Fitting a nanobody to a chorismate mutase domain

A helical surface that mixes leucine and valine with lysine, glutamine and acidic residues poses an awkward problem: a binder has to cover the greasy patches without leaving buried polar groups short of partners. The target here, a chorismate mutase domain-containing protein from Bacilli, presents such a surface along with an adjoining loop.

Target sequence: MLEEQYQKIDGIDQQLAALFEQRMAVVDEIAQIKFDNQIGLTNIQREKAVMDQRLAAVEEPKFEPYIVDLYQTMILIAKQYQVKKMKALKEQAEA

Starting nanobody: QVQLQESGGGLVQPGGSLRLSCAASGFTFSDYDMYWVRQAPEKGLEWVSVILYLRGFAYYADSVKGRFTVSRDNAKNTLYLQMNSLKPEDAAQYYCAKDIVFSPDGLFGVRGQGTQVTVSS

Here is the predicted structure of the unmutated complex.
């Protein structure tokens, strides 16, 4: 019934999870740099430019709205992580 | 000229509720993450919450999570903080803020004059 399709998605998800961890490792570095250099959480012009670049690389137009949603969600997750890390770094510096 | 004006503070009993408002002008409100921060006597600024320009997603300090709700009305250039189940440790001068920066020297950003929240029995 759907077992073959589920196995294909499971294999794809393993690759996505590994890449997402790599992305989060870079987000962690970015948060440290922002903290050390007094850089704010959001650069709206960079975020718009990154989104434009990712949309320009889309090969299947029917997936474009879902790719927009995905990248916006990844940006939100990254900001959540950065706020938590930078808050913790501030508290450590105050101790 | 960026202007932020907080209102809605006051005196409440423990367990009570208050709703803070922040009127914003002098910038494109819908393009910015907006913050609530607070300062208790003889303490530094403490981050309370952020509501992002992107989809209006919000994040909270652990101390207020589940009790406070931040929201925004981009058509009215207004930021809100609904504070429920208030505790004595929530008593502080509350500020809305734009462009908050976390740094080793503290929490910095463009903020208003603040509104006082007092919690006492």
């Amino acid at each position: 019934m759907l077992e073959e399709q589920y196995q294909k998605i499971d294999g794809i998800d393993q690759q996505l999870a590994a890449l997402f961890e790599q992305r989060m490792a870079v987000v962690d570095e970015i948060a440290q740099i922002k903290f050390d250099n007094q850089i704010g959480l959001t650069n709206i012009q960079r975020e718009k430019a990154v989104m434009d670049q990712r949309l320009a690389a889309v090969e299947e137009p029917k997936f474009e709205p879902y790719i927009v949603d995905l990248y916006q969600t990844m940006i939100l997750i990254a900001k959540q992580y950065q706020v938590k890390k930078m808050k913790a770094l501030k508290e450590q510096a105050e101790a | 000229q960026v202007q932020l004006q907080e209102s809605g503070g006051g005196l409440v009993q423990p367990g009570g509720s208050l709703r803070l408002s922040c009127a914003a002008s002098g910038f494109t409100f819908s393009d910015y993450d907006m913050y609530w921060v607070r300062q208790a006597p003889e303490k530094g600024l403490e981050w309370v919450s952020v509501i992002l320009y992107l989809r209006g997603f919000a994040y909270y300090a652990d101390s207020v999570k589940g009790r406070f709700t931040v929201s925004r009305d981009n058509a009215k250039n207004t930021l809100y903080l609904q504070m429920n189940s208030l505790k004595p440790e929530d008593a502080a001068q509350y500020y809305c803020a734009k462009d908050i920066v976390f740094s080793p020297d503290g929490l910095f950003g463009v903020r208003g004059q603040g509104t006082q929240v007092t919690v006492s029995s």

All structures and binding changes below come from computation, and none has been measured. Residues are numbered sequentially along each chain, without an antibody numbering scheme. Each design adds mutations to the baseline, the best nanobody so far.

At the start, the nanobody's CDR1 loop lies by target T42 and I44, while CDR2 reaches along the target helix from D69 to Q80. CDR3 spans target F35, Q38 and I39 and the stretch from M86 to K90.

The first design combines Y53W in CDR2 with V101L in CDR3 and ranks far lower than the start. Binder Y53 normally rests against target T42 and I44 and hydrogen bonds to E47, while binder V101 meets target Q38 and I39. Both replacements add bulk, and tryptophan lacks tyrosine's hydroxyl. Either could matter, but the mutant has no reliable predicted position from which to read new contacts.

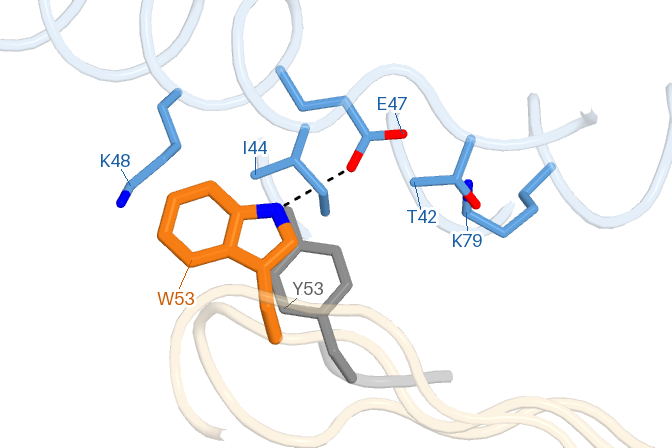
Y53W near target T42, I44 and E47, with the old side chain in gray, the new one in orange and target residues in blue. In every panel, a dashed line is a polar contact in that particular model; the text goes by what most predictions agree on, which may be fewer bonds.

F102I with S103Y, both in CDR3, scores far below the baseline. The original phenylalanine lies against target M86 and K87, and the serine against target Q38. No dependable complex emerges, though trading a flat ring for a branched chain while enlarging its neighbor plausibly spoils the loop's fit.

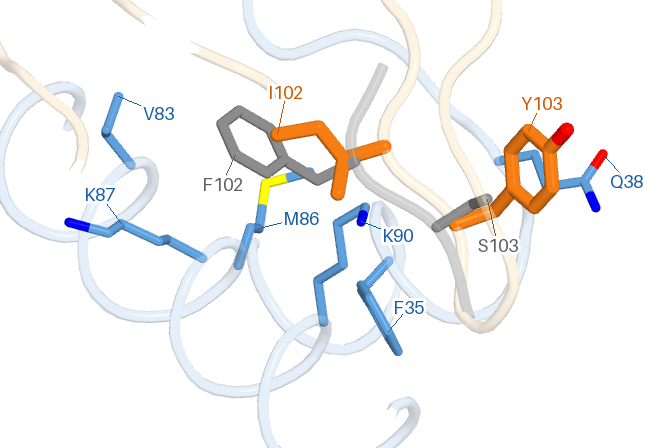
F102I and S103Y with target F35, Q38, M86 and K87.

In CDR2, R55E with F57Y is predicted to destabilize the complex. Binder R55 forms a salt bridge with target D69 and a hydrogen bond with T73, and binder F57 covers target L76. The new arrangement is uncertain, but a glutamate near D69 would be expected to turn attraction into repulsion.

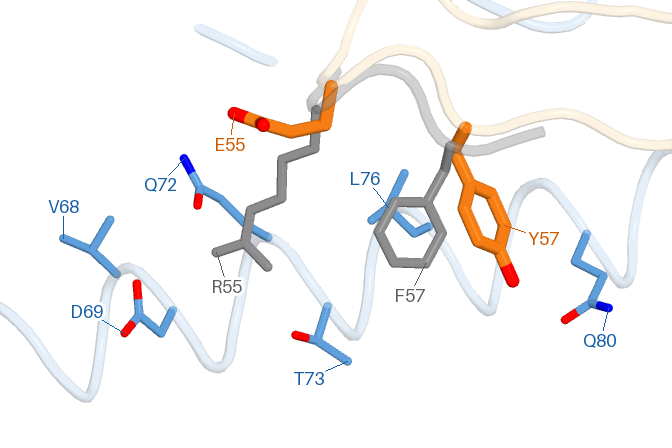
R55E and F57Y beside target D69, Q72, T73 and L76.

For D31T in CDR1 with S103K, the predicted effect is strongly negative. The original residues touch target I44 and Q38, respectively. A long, charged lysine may be hard to house where serine sits, although the mutant cannot be placed well enough to tell.

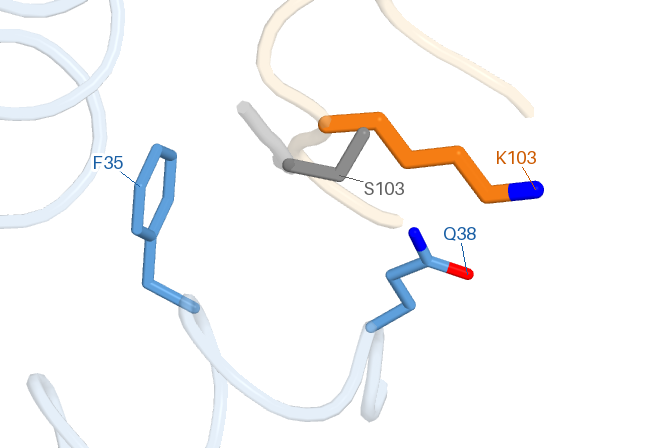
S103K next to target F35 and Q38.

Pairing D33L in CDR1 with S103Y gives a design that is far inferior by the score. Binder D33 hydrogen bonds to target T42, which a leucine side chain cannot do, and tyrosine again adds bulk near target Q38. With the binding geometry unresolved, both remain suspects.

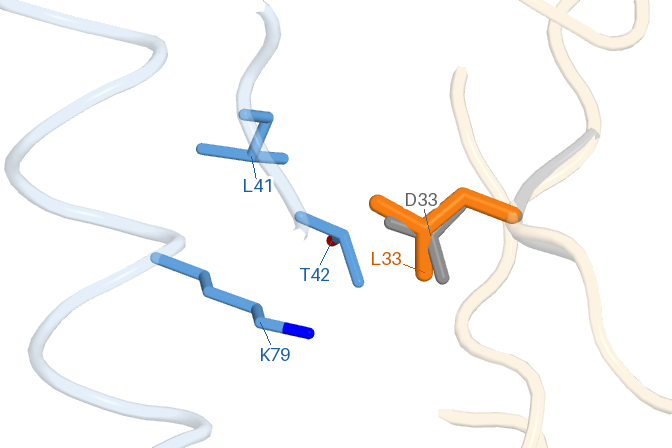
D33L laid onto the earlier design's pose, near target L41, T42 and K79.

F57I with F102E ranks far lower. Two aromatic rings disappear, one from target L76 and one from target M86 and K87. No trustworthy structure results, but glutamate seems a costly group to bury against methionine, even with a lysine nearby.

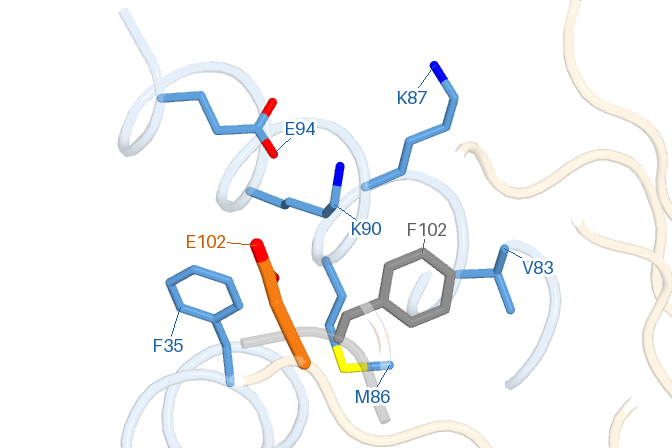
F102E overlaid on the earlier pose, among target F35, V83, M86 and K87.

Y59R in CDR2, together with S103T, is predicted to destabilize the complex greatly. Binder Y59 hydrogen bonds to the backbone of target L76 and leans on Q80. Arginine would bring positive charge toward a lysine-rich helix, and threonine adds a branch near target Q38, though where either ends up is unclear.

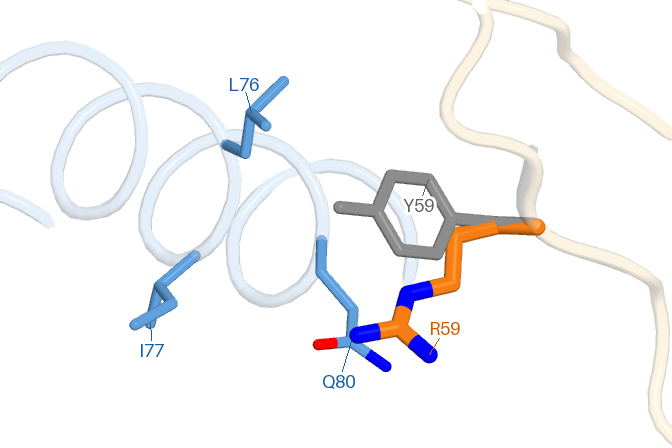
Y59R superimposed on the earlier pose, with target L76, I77 and Q80.

The design carrying Y35L in CDR1 and F102M scores about level with the baseline. Binder Y35 only grazes target L41, and leucine finds no lasting contact. Methionine keeps the contact with target M86 and exchanges K87 for the target's F35, suggesting that a flexible hydrophobic chain can stand in for the ring. The starting nanobody remains the baseline.

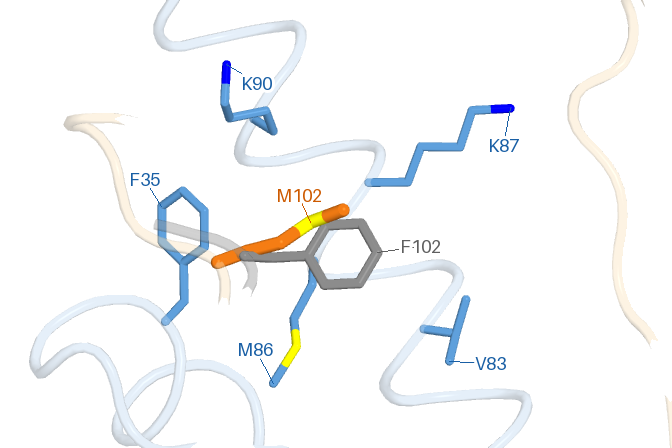
F102M among target F35, M86 and K87.

D31Y with D33V has a strongly negative predicted effect. Two CDR1 aspartates, beside target I44 and T42, give way to more hydrophobic residues. The new contacts cannot be assigned, but valine's side chain has no means of hydrogen bonding to T42.

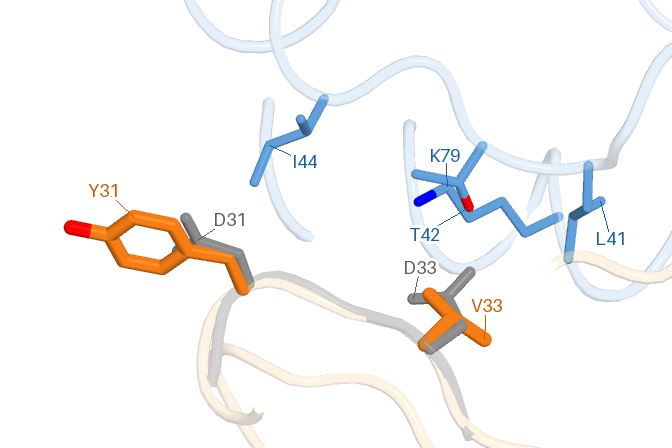
D31Y and D33V placed on the earlier pose, near target T42, I44 and K79.

D33E with S103R scores far below the baseline and yields no convincing placement. Glutamate preserves the charge near target T42 but extends it by one carbon, while arginine greatly enlarges the residue facing target Q38. Reach may matter at position 33, or the arginine may account for the whole loss.

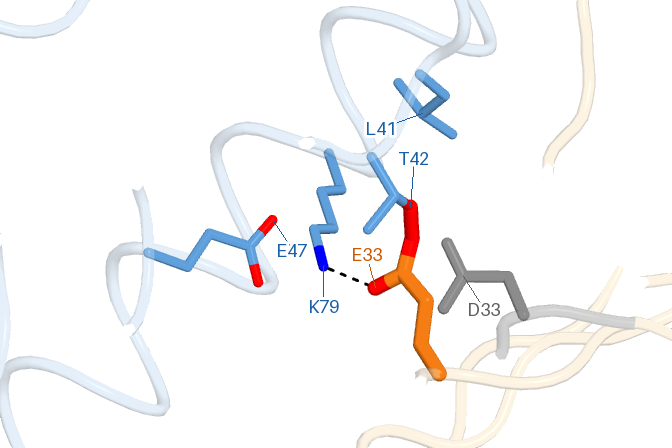
D33E beside target L41, T42, E47 and K79.

Combining Y35R with L54I in CDR2 ranks far lower. Binder L54 nestles among target Q72, I75 and L76, and isoleucine changes its shape while staying hydrophobic. Putting arginine's charge near the greasy target L41 looks like the harsher change, though the modelled complex is too uncertain to confirm it.

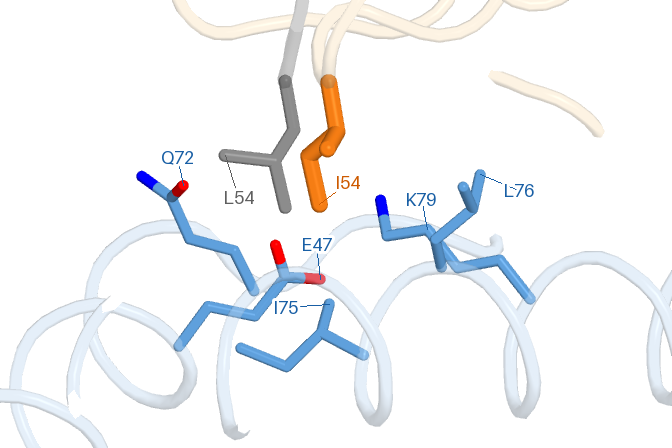
L54I with target Q72, I75 and L76.

The CDR3 pair S103D and P104E is inferior by the score. Serine and proline meet target Q38 and F35, respectively, and their replacements have no well-defined position. Two adjacent acids may repel each other and make poor company for an aromatic ring.

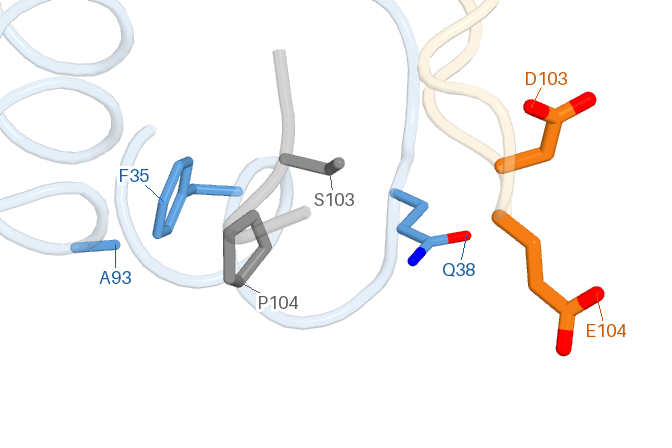
S103D and P104E mapped onto the earlier pose, by target F35, Q38 and A93.

L52W in CDR2 with P104A is predicted to stabilize the complex. Where leucine touches only target K79, tryptophan spreads across L41, L76, K79 and Q80, linking the target's loop and helix. Its broad ring suits both the leucines and the hydrocarbon stems of lysine and glutamine. Alanine keeps the contact with target F35. Elsewhere, binder Y59 gains target V83, and binder F102 gains target F35 and K90. The wider coverage by tryptophan is a likely explanation, but its effect is not separated from alanine's. Both mutations enter the baseline.

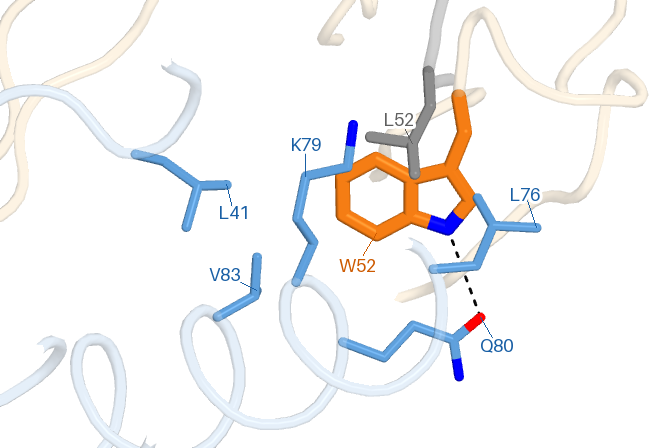
L52W among target L41, L76, K79, Q80 and V83.

W52L with R55G scores below this new baseline. The restored leucine reaches target L76 and K79 but misses L41 and Q80. Binder R55 by now only brushes target D69, Q72 and T73, and glycine makes no persistent contact. The result fits a useful role for tryptophan, although glycine could also loosen CDR2. The baseline keeps W52 and R55.

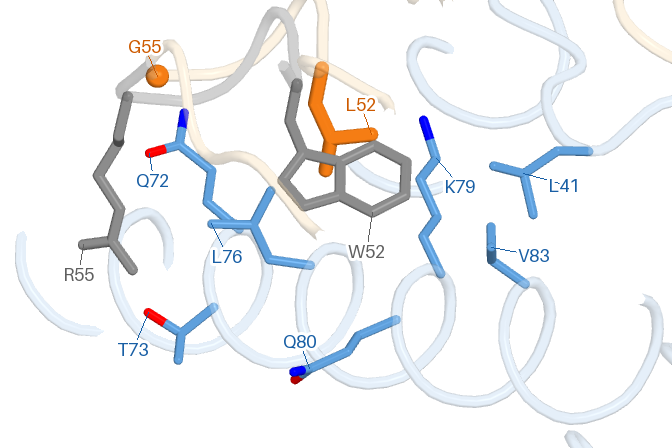
W52L and R55G with target L41, Q72, T73, L76 and K79.

For L54I with F57H, the predicted effect is positive. Isoleucine meets the same target Q72, I75 and L76 as leucine, and histidine takes over phenylalanine's place on target L76. Binder R55 gains a hydrogen bond to the backbone of target D69, while binder F102 loses target K90. These small shifts do not clearly explain the gain. Both mutations are carried forward, and the tolerance of isoleucine here points to Y35R as the likelier problem in the earlier pairing.

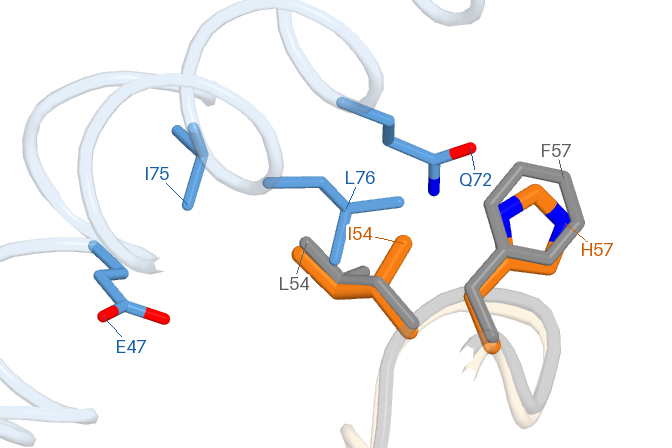
L54I and F57H beside target Q72, I75 and L76.

D33R with L107W in CDR3 ranks far lower. In the current baseline, binder D33 both hydrogen bonds to target T42 and forms a salt bridge with K79, while binder L107 lies along target K90. The mutant's position is unresolved, but arginine would put like charges together at K79, and tryptophan may crowd K90.

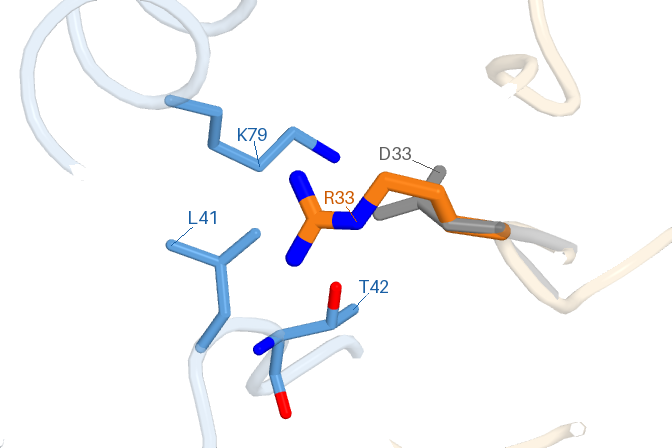
D33R laid onto the earlier pose, near target L41, T42 and K79.

Y32N in CDR1 with Y59T is superior by the score. Both side chains give up contacts: asparagine loses tyrosine's hold on target I44, and threonine keeps target V83 but drops Q80. Binder Y35 also loses target L41 and T42, and binder R55 loses a hydrogen bond to target Q72.

The gains appear in the nanobody's framework. Its Y60 backbone hydrogen bonds to target K84, its D62 forms a salt bridge with the same lysine, and its A61 meets target K87. Perhaps the smaller side chains let the framework settle closer to the helix. Both mutations join the baseline.

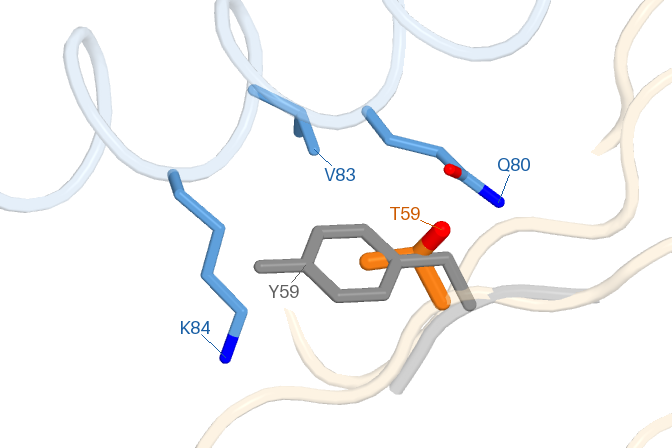
Y59T next to target Q80, V83 and K84.

A104M with L107D is predicted to destabilize the complex. Methionine touches target A93 in place of F35, and aspartate loses leucine's contact with target K90 without forming a steady salt bridge. The backbone hydrogen bond from binder L45 to that lysine also goes, as does the contact between binder T59 and target V83. A nearby opposite charge, it seems, need not replace hydrophobic contact with a lysine's stem. Neither mutation is kept.

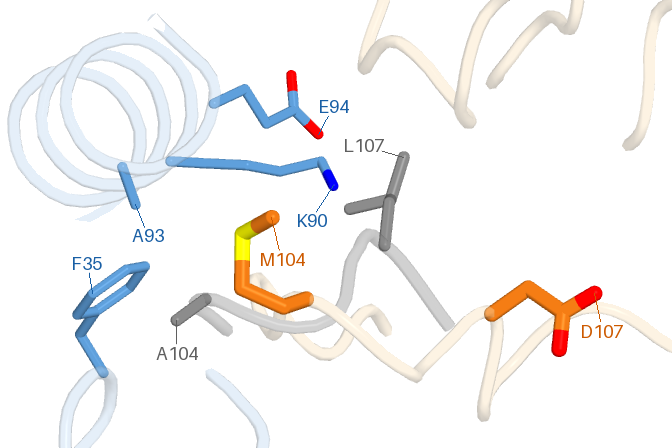
A104M and L107D with target F35, K90 and A93.

The best design overall carries Y32N, L52W, L54I, F57H, Y59T and P104A. It ranks far higher than the start, and its interface is predicted with confidence.

Final nanobody: QVQLQESGGGLVQPGGSLRLSCAASGFTFSDNDMYWVRQAPEKGLEWVSVIWYIRGHATYADSVKGRFTVSRDNAKNTLYLQMNSLKPEDAAQYYCAKDIVFSADGLFGVRGQGTQVTVSS

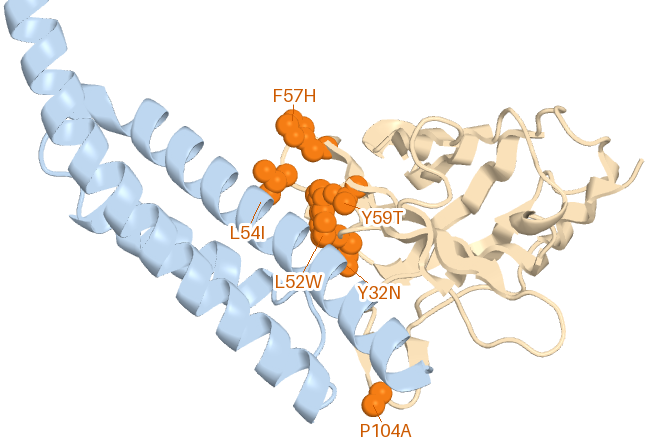
The final complex, with the target in pale blue, the nanobody in pale orange and side chains that differ from the start as orange spheres.

Because the mutations come in pairs, preferences at single positions are inferences. The predictions favor a hydrophobic center in CDR2, with a broad aromatic at 52 bridging target L41 and the L76 to V83 stretch, an aliphatic residue at 54 by target Q72 and I75, and a ring at 57 over target L76. In CDR3 they favor phenylalanine, or possibly methionine, at 102 against target F35 and M86, small residues at 103 and 104, and leucine at 107 along target K90.

Around that center, they favor matched polar partners: binder D33 with target T42 and K79, binder Y53 with target E47, and binder R55 with target D69 and T73. Smaller residues at 32 and 59 accompany extra framework contact, with binder D62 pairing with target K84 while binder W47 covers target V83 and K87. The predictions argue against replacing the binder's D33 or S103, since every design that does so ranks lower, and against reversing the charge of a salt bridge or putting acids at the hydrophobic contact positions 102, 104 and 107.